A tyrosine flanked by hydrophobic side chains and charged residues marks the binding site on this target, an RNA polymerase sigma factor from Acidobacteriota. All structures and binding outcomes described here are computed, and none has been measured.

Target sequence: MTVAIAVMDYAETDQRERLSHEQFERFYTRTMSRLRFYICRVASNEAIADDILQESYIRLLNAPPMTERERKSYLYRVATNLITDHWRAENRRQRWWGEWFRRATQVRSGGLDLGFDVWQLFALVSIRDRALLWLAYVEEADHQEIASTLHLREMSVKVLLHRARRRMEAVLRKHGFEESDG

Starting design, a 74-residue minibinder with three helices: MENFKELVKKIRDLVKKVVKSTNGENKEDNLIMLYMLLKMFADDLKDEGIDKPLIKELKAAIKELKKFLEKMDS

Here is the predicted structure of the unmutated complex.
């Protein structure tokens, strides 16, 4: 076996292996802050963000080898599943607190002022709508990636994303522009 | 129903306020949200076939805001 063959095999294995400590640290440093914002805002619950964040990366470390683009998509898929699982569990535990829980995410009346008001308005659309909008416009995921991340049919993503935009726009118009008699 | 132009103007004014803010609390987080909304509106304007100069202006603002976010991501 020639040295050239051995080098090529080593190089391909290195590109397809699980993350080394150095590769993981660089990926984590590059992705953690944005993923944490995603979890905080899509779940509308900062208290669970660090737990979901940690679990997401643990699952990535145990995942099969993948490309960097696939790693990011996988990371967001795991995080979204954990967000969804949390809300299903909370809904079951706090059924009789349903109005209290909904109230905790309710927006204060007023117009668009600082970014705080906009985040409160974002919380008025569903978790799926928040995830759709974030993945499409902040992470710039294509429809296939969005579908994979959210367990949707790719053919549905365009329609669902359009509906998410309309619902968010309606929230902005109702709460962001009510400053005077109207 | 309501003019997209006015909604876009309000979002751009909010971007300017947040960029100039000395309050560091959640500044990047707020700019990410406004970035998302601007991109969302660009798609809505394109879908409605309205005002290509406004879409171009909006895309320029989006590009500028993206540069701010990349700079803050260090």
């Amino acid at each position: 076996m020639t040295v050239a063959i051995a080098v090529m095999d080593y190089a391909e294995t290195d590109q397809r292996e699980r993350l080394s400590h150095e590769q993981f640290e660089r990926f984590y440093t590059r992705t953690m802050s944005r993923l944490r914002f995603y979890i905080c805002r899509v779940a509308s619950n900062e208290a669970i963000a660090d737990d979901i964040l940690q679990e997401s990366y643990i699952r990535l470390l145990n995942a099969p080898p993948m490309t960097e683009r696939e790693r990011k998509s996988y990371l967001y898929r795991v995080a979204t599943n954990l967000i969804t699982d949390h809300w299903r569990a909370e809904n079951r535990r706090q059924r009789w607190w349903g109005e209290w829980f909904r109230r905790a995410t309710q927006v204060r009346s007023g117009g668009l002022d600082l970014g705080f008001d906009v985040w409160q308005l974002f919380a008025l659309v569903s978790i799926r709508d928040r995830a759709l909008l974030w993945l499409a416009y902040v992470e710039e995921a294509d429809h296939q990636e969005i579908a994979s991340t959210l367990h949707l049919r790719e053919m549905s993503v365009k329609v669902l994303l359009h509906r998410a935009r309309r619902r968010m726009e309606a929230v902005l118009r109702k709460h962001g522009f009510e400053e005077s008699d109207g | 129903m309501e003019n997209f132009k006015e909604l876009v103007k309000k979002i751009r004014d909010l971007v300017k306020k947040v960029v100039k803010s000395t309050n560091g609390e959640n500044k990047e987080d707020n700019l990410i949200m406004l970035y998302m909304l601007l991109k969302m509106f660009a798609d809505d304007l394109k879908d409605e076939g309205i005002d290509k100069p406004l879409i171009k202006e909006l895309k320029a603002a989006i590009k500028e805001l993206k540069k701010f976010l990349e700079k803050m991501d260090s």

The tyrosine is target Tyr137. In the starting model, helix 2 of the binder meets it with Met36, Lys39, Met40 and Asp43, and also contacts target Trp119, Phe122, Glu140, Arg165 and Met168. Helix 1 reaches target Glu169 and Phe177. Each trial modifies the best design so far and is compared with it, and every replacement is in the binder.

## Trial 1: M40A

With M40A in place, the binder is predicted to fall far short of the starting design. Binder Met40, in helix 2, lies against target Tyr137, Arg165 and Met168, whereas the alanine variant has no reliable placement on the target. A methyl group probably leaves too much of this space empty.

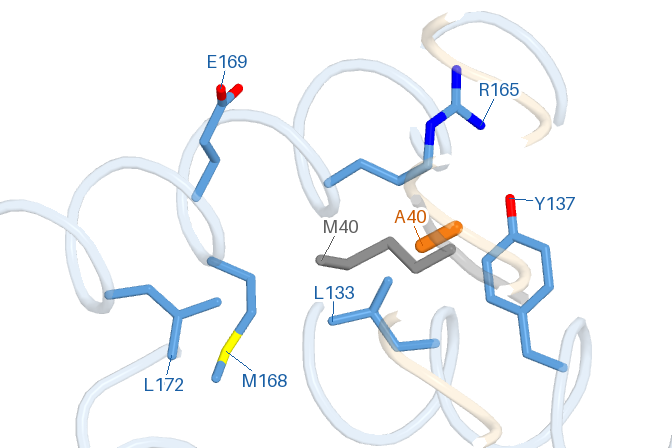
M40A near target Tyr137, Arg165 and Met168, with the old side chain in gray, the new one in orange and target residues in blue. In every panel, a dashed line is a polar contact in that particular model; a bond that most other predictions lack is treated as absent in the text.

## Trial 2: E25R and M40F

E25R with M40F versus the starting design: a large advantage in predicted binding to the starting design. Binder Glu25 is a loop residue without a lasting target contact, and the variant cannot be positioned with confidence. A rigid ring may fit poorly where flexible Met40 sat, although the two replacements are not separated.

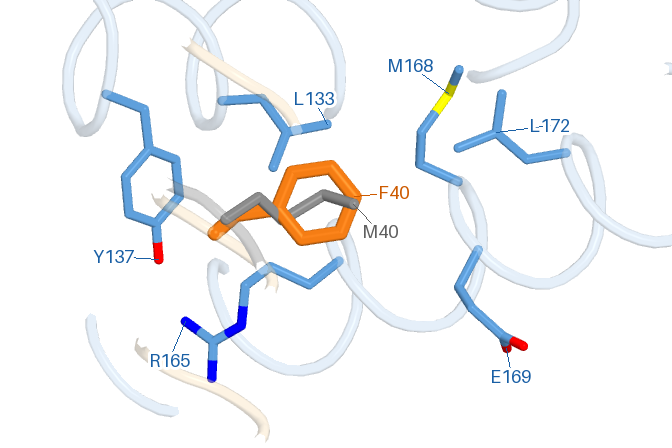
M40F with target Leu133, Tyr137, Arg165 and Met168.

## Trial 3: M1D and K17H

Introduced together, M1D and K17H lower the predicted affinity. Binder position 1 has no persistent partner before or after, while position 17 in helix 1 loses a glancing contact with target Asp113. Binder Lys39 also loses its hydrogen bond to the target Tyr137 backbone, so the cost may be indirect.

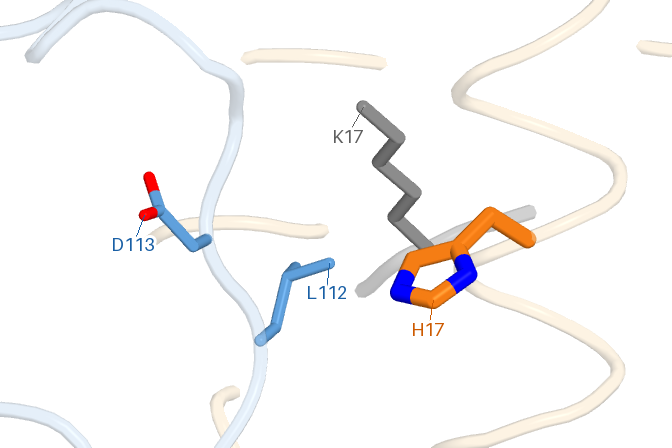
K17H beside target Leu112 and Asp113.

## Trial 4: F4D and K39H

With F4D and K39H in place, the binder is expected to underperform the starting design. Binder Phe4 rests against target Glu169; Asp4 loses that contact and may be repelled by the carboxylate. Binder His39 keeps the lysine's interactions with target Tyr137 but meets Glu140 without a salt bridge, and the binder shifts. Either replacement could be responsible.

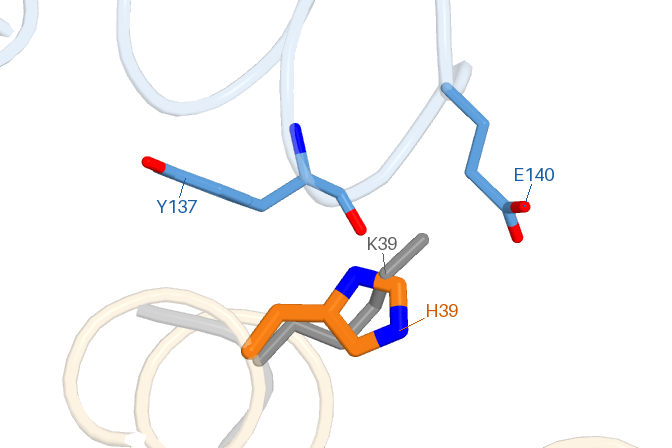
K39H with target Tyr137 and Glu140.

## Trial 5: D47P

D47P versus the starting design is roughly a tie in modelled binding. Proline removes the salt bridge from binder Asp47, in helix 2, to target Arg165. Binder Asp43 forms one instead, and helix 1 gains contacts with target Leu114 and Leu172, which may compensate. The starting design is retained.

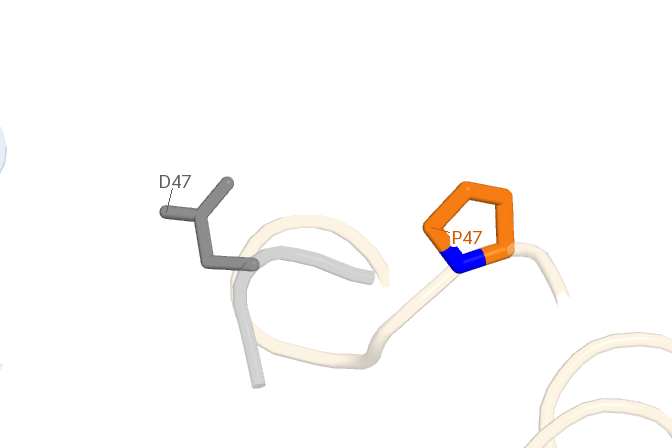
D47P, with the old binder superimposed on the new pose and no target residue near enough to draw.

## Trial 6: E2M

Introduced into the binder, E2M improves the predicted affinity. Glu2, in the binder's N-terminal loop, has no stable partner, whereas Met2 lies against target Phe177 and makes a backbone hydrogen bond to Arg173. Binder Asp43 also gains a salt bridge to target Arg165. A flexible nonpolar side chain suits an aromatic surface and plausibly helps anchor the terminus. E2M is carried forward.

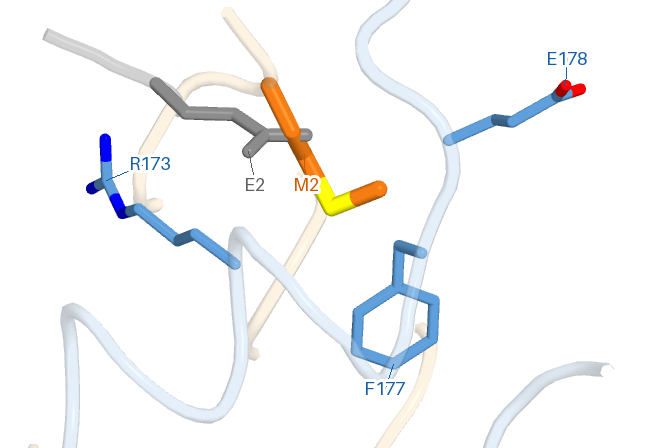
E2M near target Arg173, Phe177 and Glu178.

## Trial 7: K39G

With K39G in place, the binder is predicted to roughly match the best design so far. Binder Lys39 lies along target Tyr137 and pairs with Glu140, while glycine only grazes the tyrosine. The binder moves, and its N-terminal region exchanges contacts with target Glu169, Arg173 and Phe177 for others with Gln94 and Arg95. These may offset the losses, but K39G is not kept.

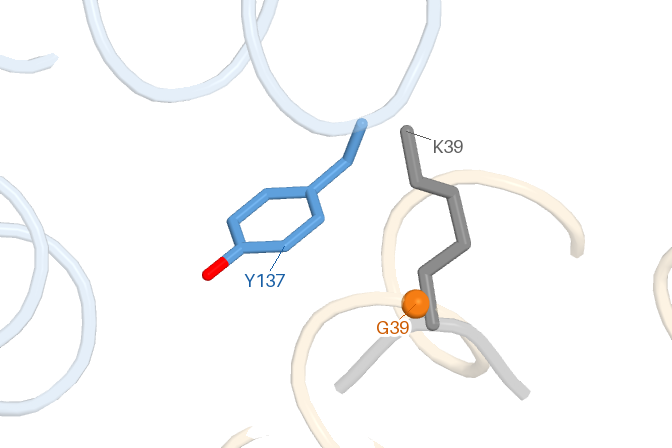
K39G beside target Tyr137, with the old binder superimposed on the new pose.

## Trial 8: M40L

M40L versus the best design so far: predicted binding favors the existing design. Binder Leu40 preserves the methionine's contacts with target Leu133, Arg165 and Met168 but loses Tyr137. Hydrophobicity alone therefore seems insufficient, and the reach of an unbranched chain probably matters.

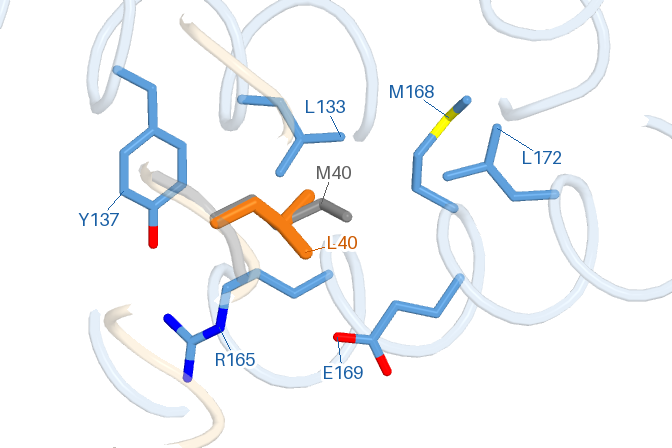
M40L among target Leu133, Tyr137, Arg165 and Met168.

## Trial 9: F4H and D73L

Introduced together, F4H and D73L severely compromise the computed affinity. Binder position 4 moves from target Glu169 to Gln94, while position 73 in helix 3 stays off the interface. In the shifted complex, binder Met2 loses its hydrogen bond, and binder Lys10 and Phe41 leave target Phe177 and Leu172, respectively. The more polar His4 is the likelier cause, but it is not tested alone.

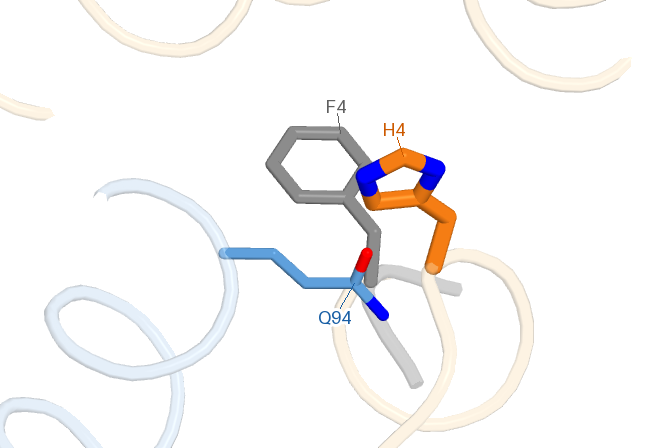
F4H near target Gln94, with the old binder superimposed on the new pose.

## Trial 10: D47Q

With D47Q in place, the binder is expected to bind about as well as the best design so far. Binder Gln47 trades the aspartate's salt bridge with target Arg165 for hydrogen bonds to His162 and Arg165. Together with D47P, this suggests that a charge here is dispensable. The replacement is not adopted.

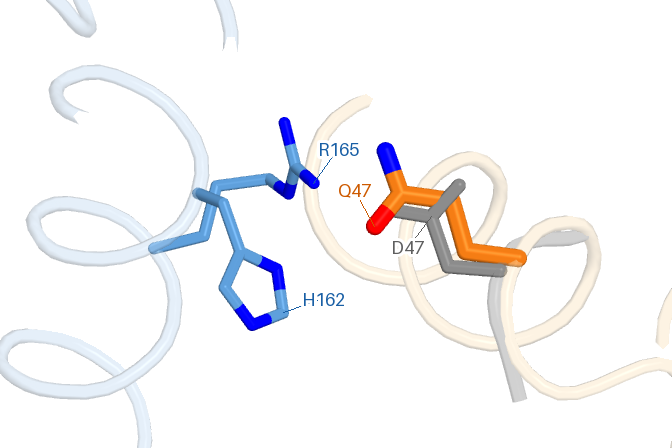
D47Q with target His162 and Arg165.

## Trial 11: K10L

K10L versus the best design so far: the variant is at a disadvantage in modelled binding. Binder Leu10, in helix 1, keeps the lysine's contact with target Phe177 and adds Leu172. However, the binder shifts, losing the hydrogen bond from its Met2 to target Arg173, its Phe4 contact with Glu169 and its Asp43 salt bridge with Arg165. The extra hydrophobic contact apparently comes at the expense of the wider fit.

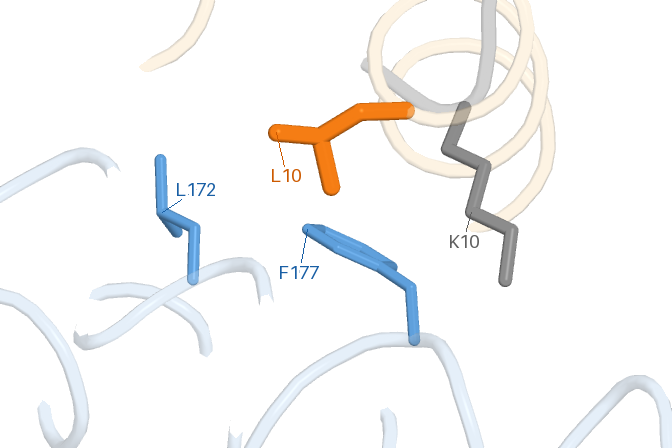
K10L near target Leu172 and Phe177, with the old binder superimposed on the new pose.

## Trial 12: M33Q and D44E

Introduced into helix 2, M33Q and D44E sharply reduce the predicted affinity. Binder Met33 covers target Val118, Trp119 and Phe122, and binder Asp44 pairs with target Arg165 close to Glu169. The variant yields no dependable complex. Glutamine may be too polar for the hydrophobic patch, or the longer glutamate may worsen repulsion from Glu169.

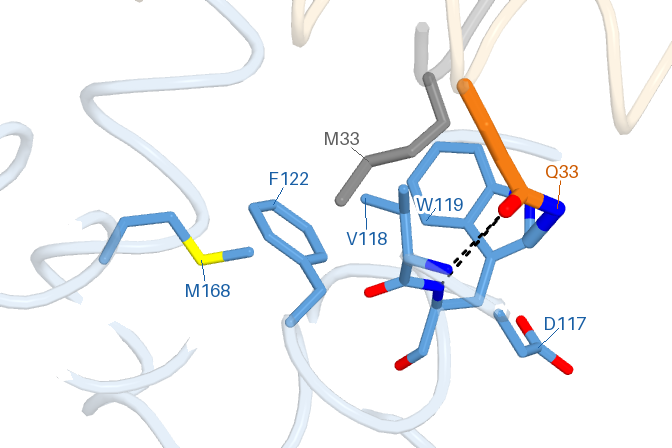
M33Q with target Val118, Trp119 and Phe122.

## Trial 13: M40E

With M40E in place, the binder is predicted to trail the best design so far by a wide margin. Binder Met40 fits among target Leu133, Tyr137, Arg165 and Met168, but the placement of the glutamate variant is uncertain. Burying a carboxylate here probably costs more than pairing with the arginine could repay.

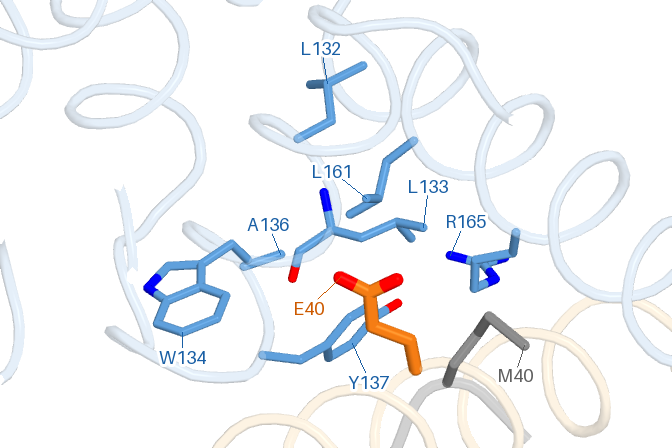
M40E near target Leu133, Tyr137 and Arg165, with the variant superimposed on the earlier design's pose.

## Trial 14: L37K

L37K versus the best design so far: computed binding strongly favors the existing design. Binder Leu37, in helix 2, sits against target Met168 and Leu172, and with lysine no well-defined binding mode emerges. These nonpolar partners presumably cannot compensate for stripping water from a charged amine.

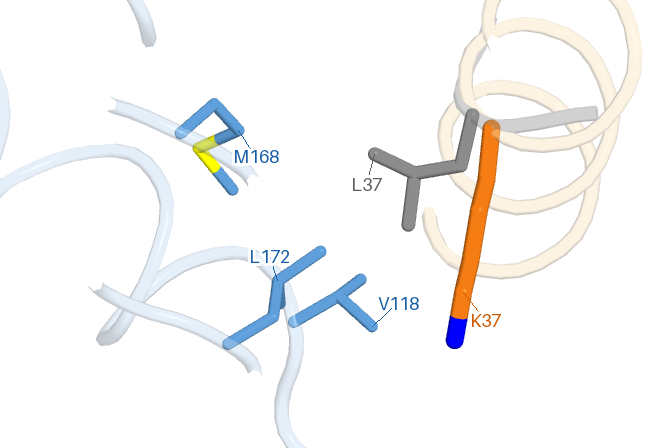
L37K with target Val118, Met168 and Leu172.

## Trial 15: L14I

Introduced into helix 1, L14I greatly weakens the predicted affinity. Binder Leu14 rests on target Leu112, which isoleucine only brushes. The binder shifts, its Phe4 and Phe41 leave target Glu169 and Leu172, and its Met2 hydrogen bond breaks. Branching nearer the backbone may disturb how the helix seats, though the small local change hardly explains so large an effect.

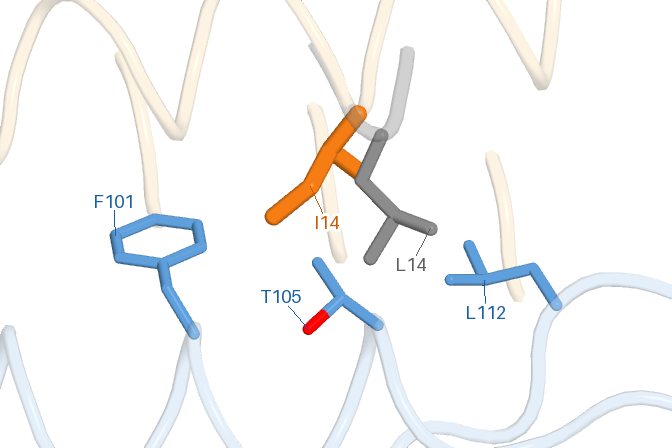
L14I near target Phe101, Thr105 and Leu112, with the old binder superimposed on the new pose.

## Trial 16: M36F

With M36F in place, the binder is expected to bind far less well than the best design so far. Binder Met36, in helix 2, nestles among target Phe122, Leu133, Trp134, Tyr137 and Val138. The variant cannot be placed reliably, which suggests that this pocket accommodates a pliable chain better than a bulky ring.

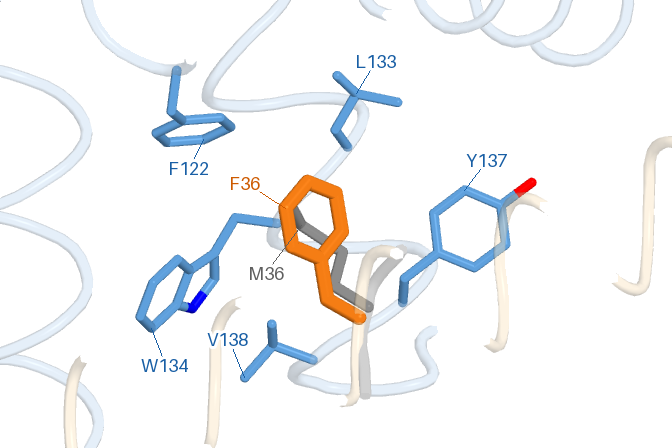
M36F among target Phe122, Leu133, Trp134, Tyr137 and Val138.

## Trial 17: K9R and Y35R

K9R with Y35R versus the best design so far: the advantage in predicted binding goes to the variant. In helix 2, binder Arg35 forms a salt bridge with target Glu140 where tyrosine made a hydrogen bond. Binder position 9 has no regular target contact in either form, and binder Asp43 loses its salt bridge to target Arg165. The new charge pair is a plausible source of the gain, but a contribution from K9R cannot be excluded. Both replacements are carried forward.

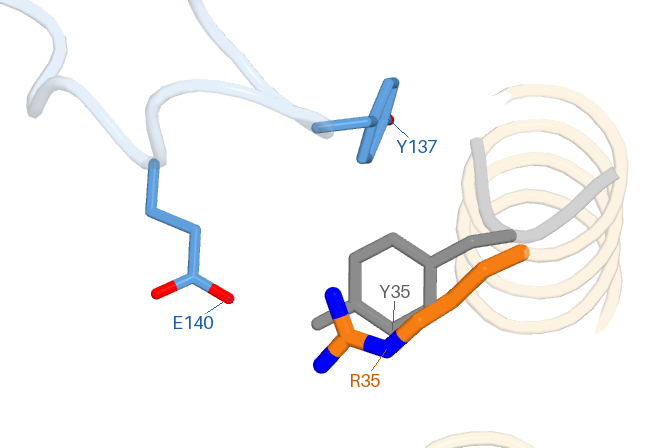
Y35R beside target Tyr137 and Glu140.

## Trial 18: I32N and M33Q

Introduced together, I32N and M33Q give a much lower modelled affinity. Binder Ile32 contacts target Phe37 and Val138; Asn32 keeps Val138 but exchanges Phe37 for Trp119 and Trp134. Binder Gln33 retains target Val118 and Trp119 but loses Phe122. The binder shifts and sheds contacts near its N terminus, although its Glu28 gains a salt bridge to target Arg34. Polar amides probably suit this hydrophobic surface poorly, but neither replacement is tested alone, and neither is kept.

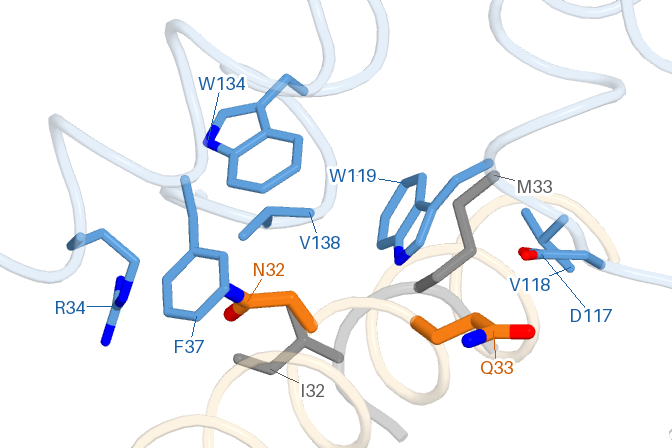
I32N and M33Q with target Phe37, Val118, Trp119, Trp134 and Val138.

## The final design

The best design overall carries E2M, K9R and Y35R. It is predicted to bind far better than the starting design, and its interface is modelled with confidence.

Final sequence: MMNFKELVRKIRDLVKKVVKSTNGENKEDNLIMLRMLLKMFADDLKDEGIDKPLIKELKAAIKELKKFLEKMDS

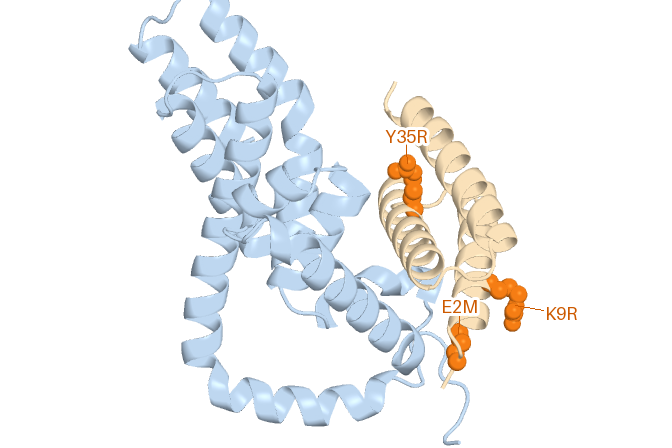
The final complex, with the target in pale blue, the binder in pale orange and the side chains from E2M, K9R and Y35R as orange spheres.

## What the target wants from a binder

The predictions favor a hydrophobic face on binder helix 2, made of Ile32, Met33, Met36, Leu37 and Met40, covering the target surface around Phe122, Tyr137 and Met168. Shape matters along with hydrophobicity: methionine is preferred to alanine, leucine and glutamate at position 40, and to phenylalanine at 36. On helix 1, Leu14 and Lys10 outperform the alternatives tried, and Phe4 is probably worth keeping, though it is only replaced in paired trials.

At the edges, the predictions favor methionine at binder position 2 against target Phe177, and arginine at 35 opposite target Glu140, the latter tested only alongside K9R. Binder Asp43 and Asp44 face target Arg165, while binder positions 39 and 47 can give up their salt bridges at little predicted cost.

The models argue against charges at binder positions 37 and 40, extra bulk at 36, isoleucine at 14 and, on the evidence of paired replacements, polar amides at 32 and 33.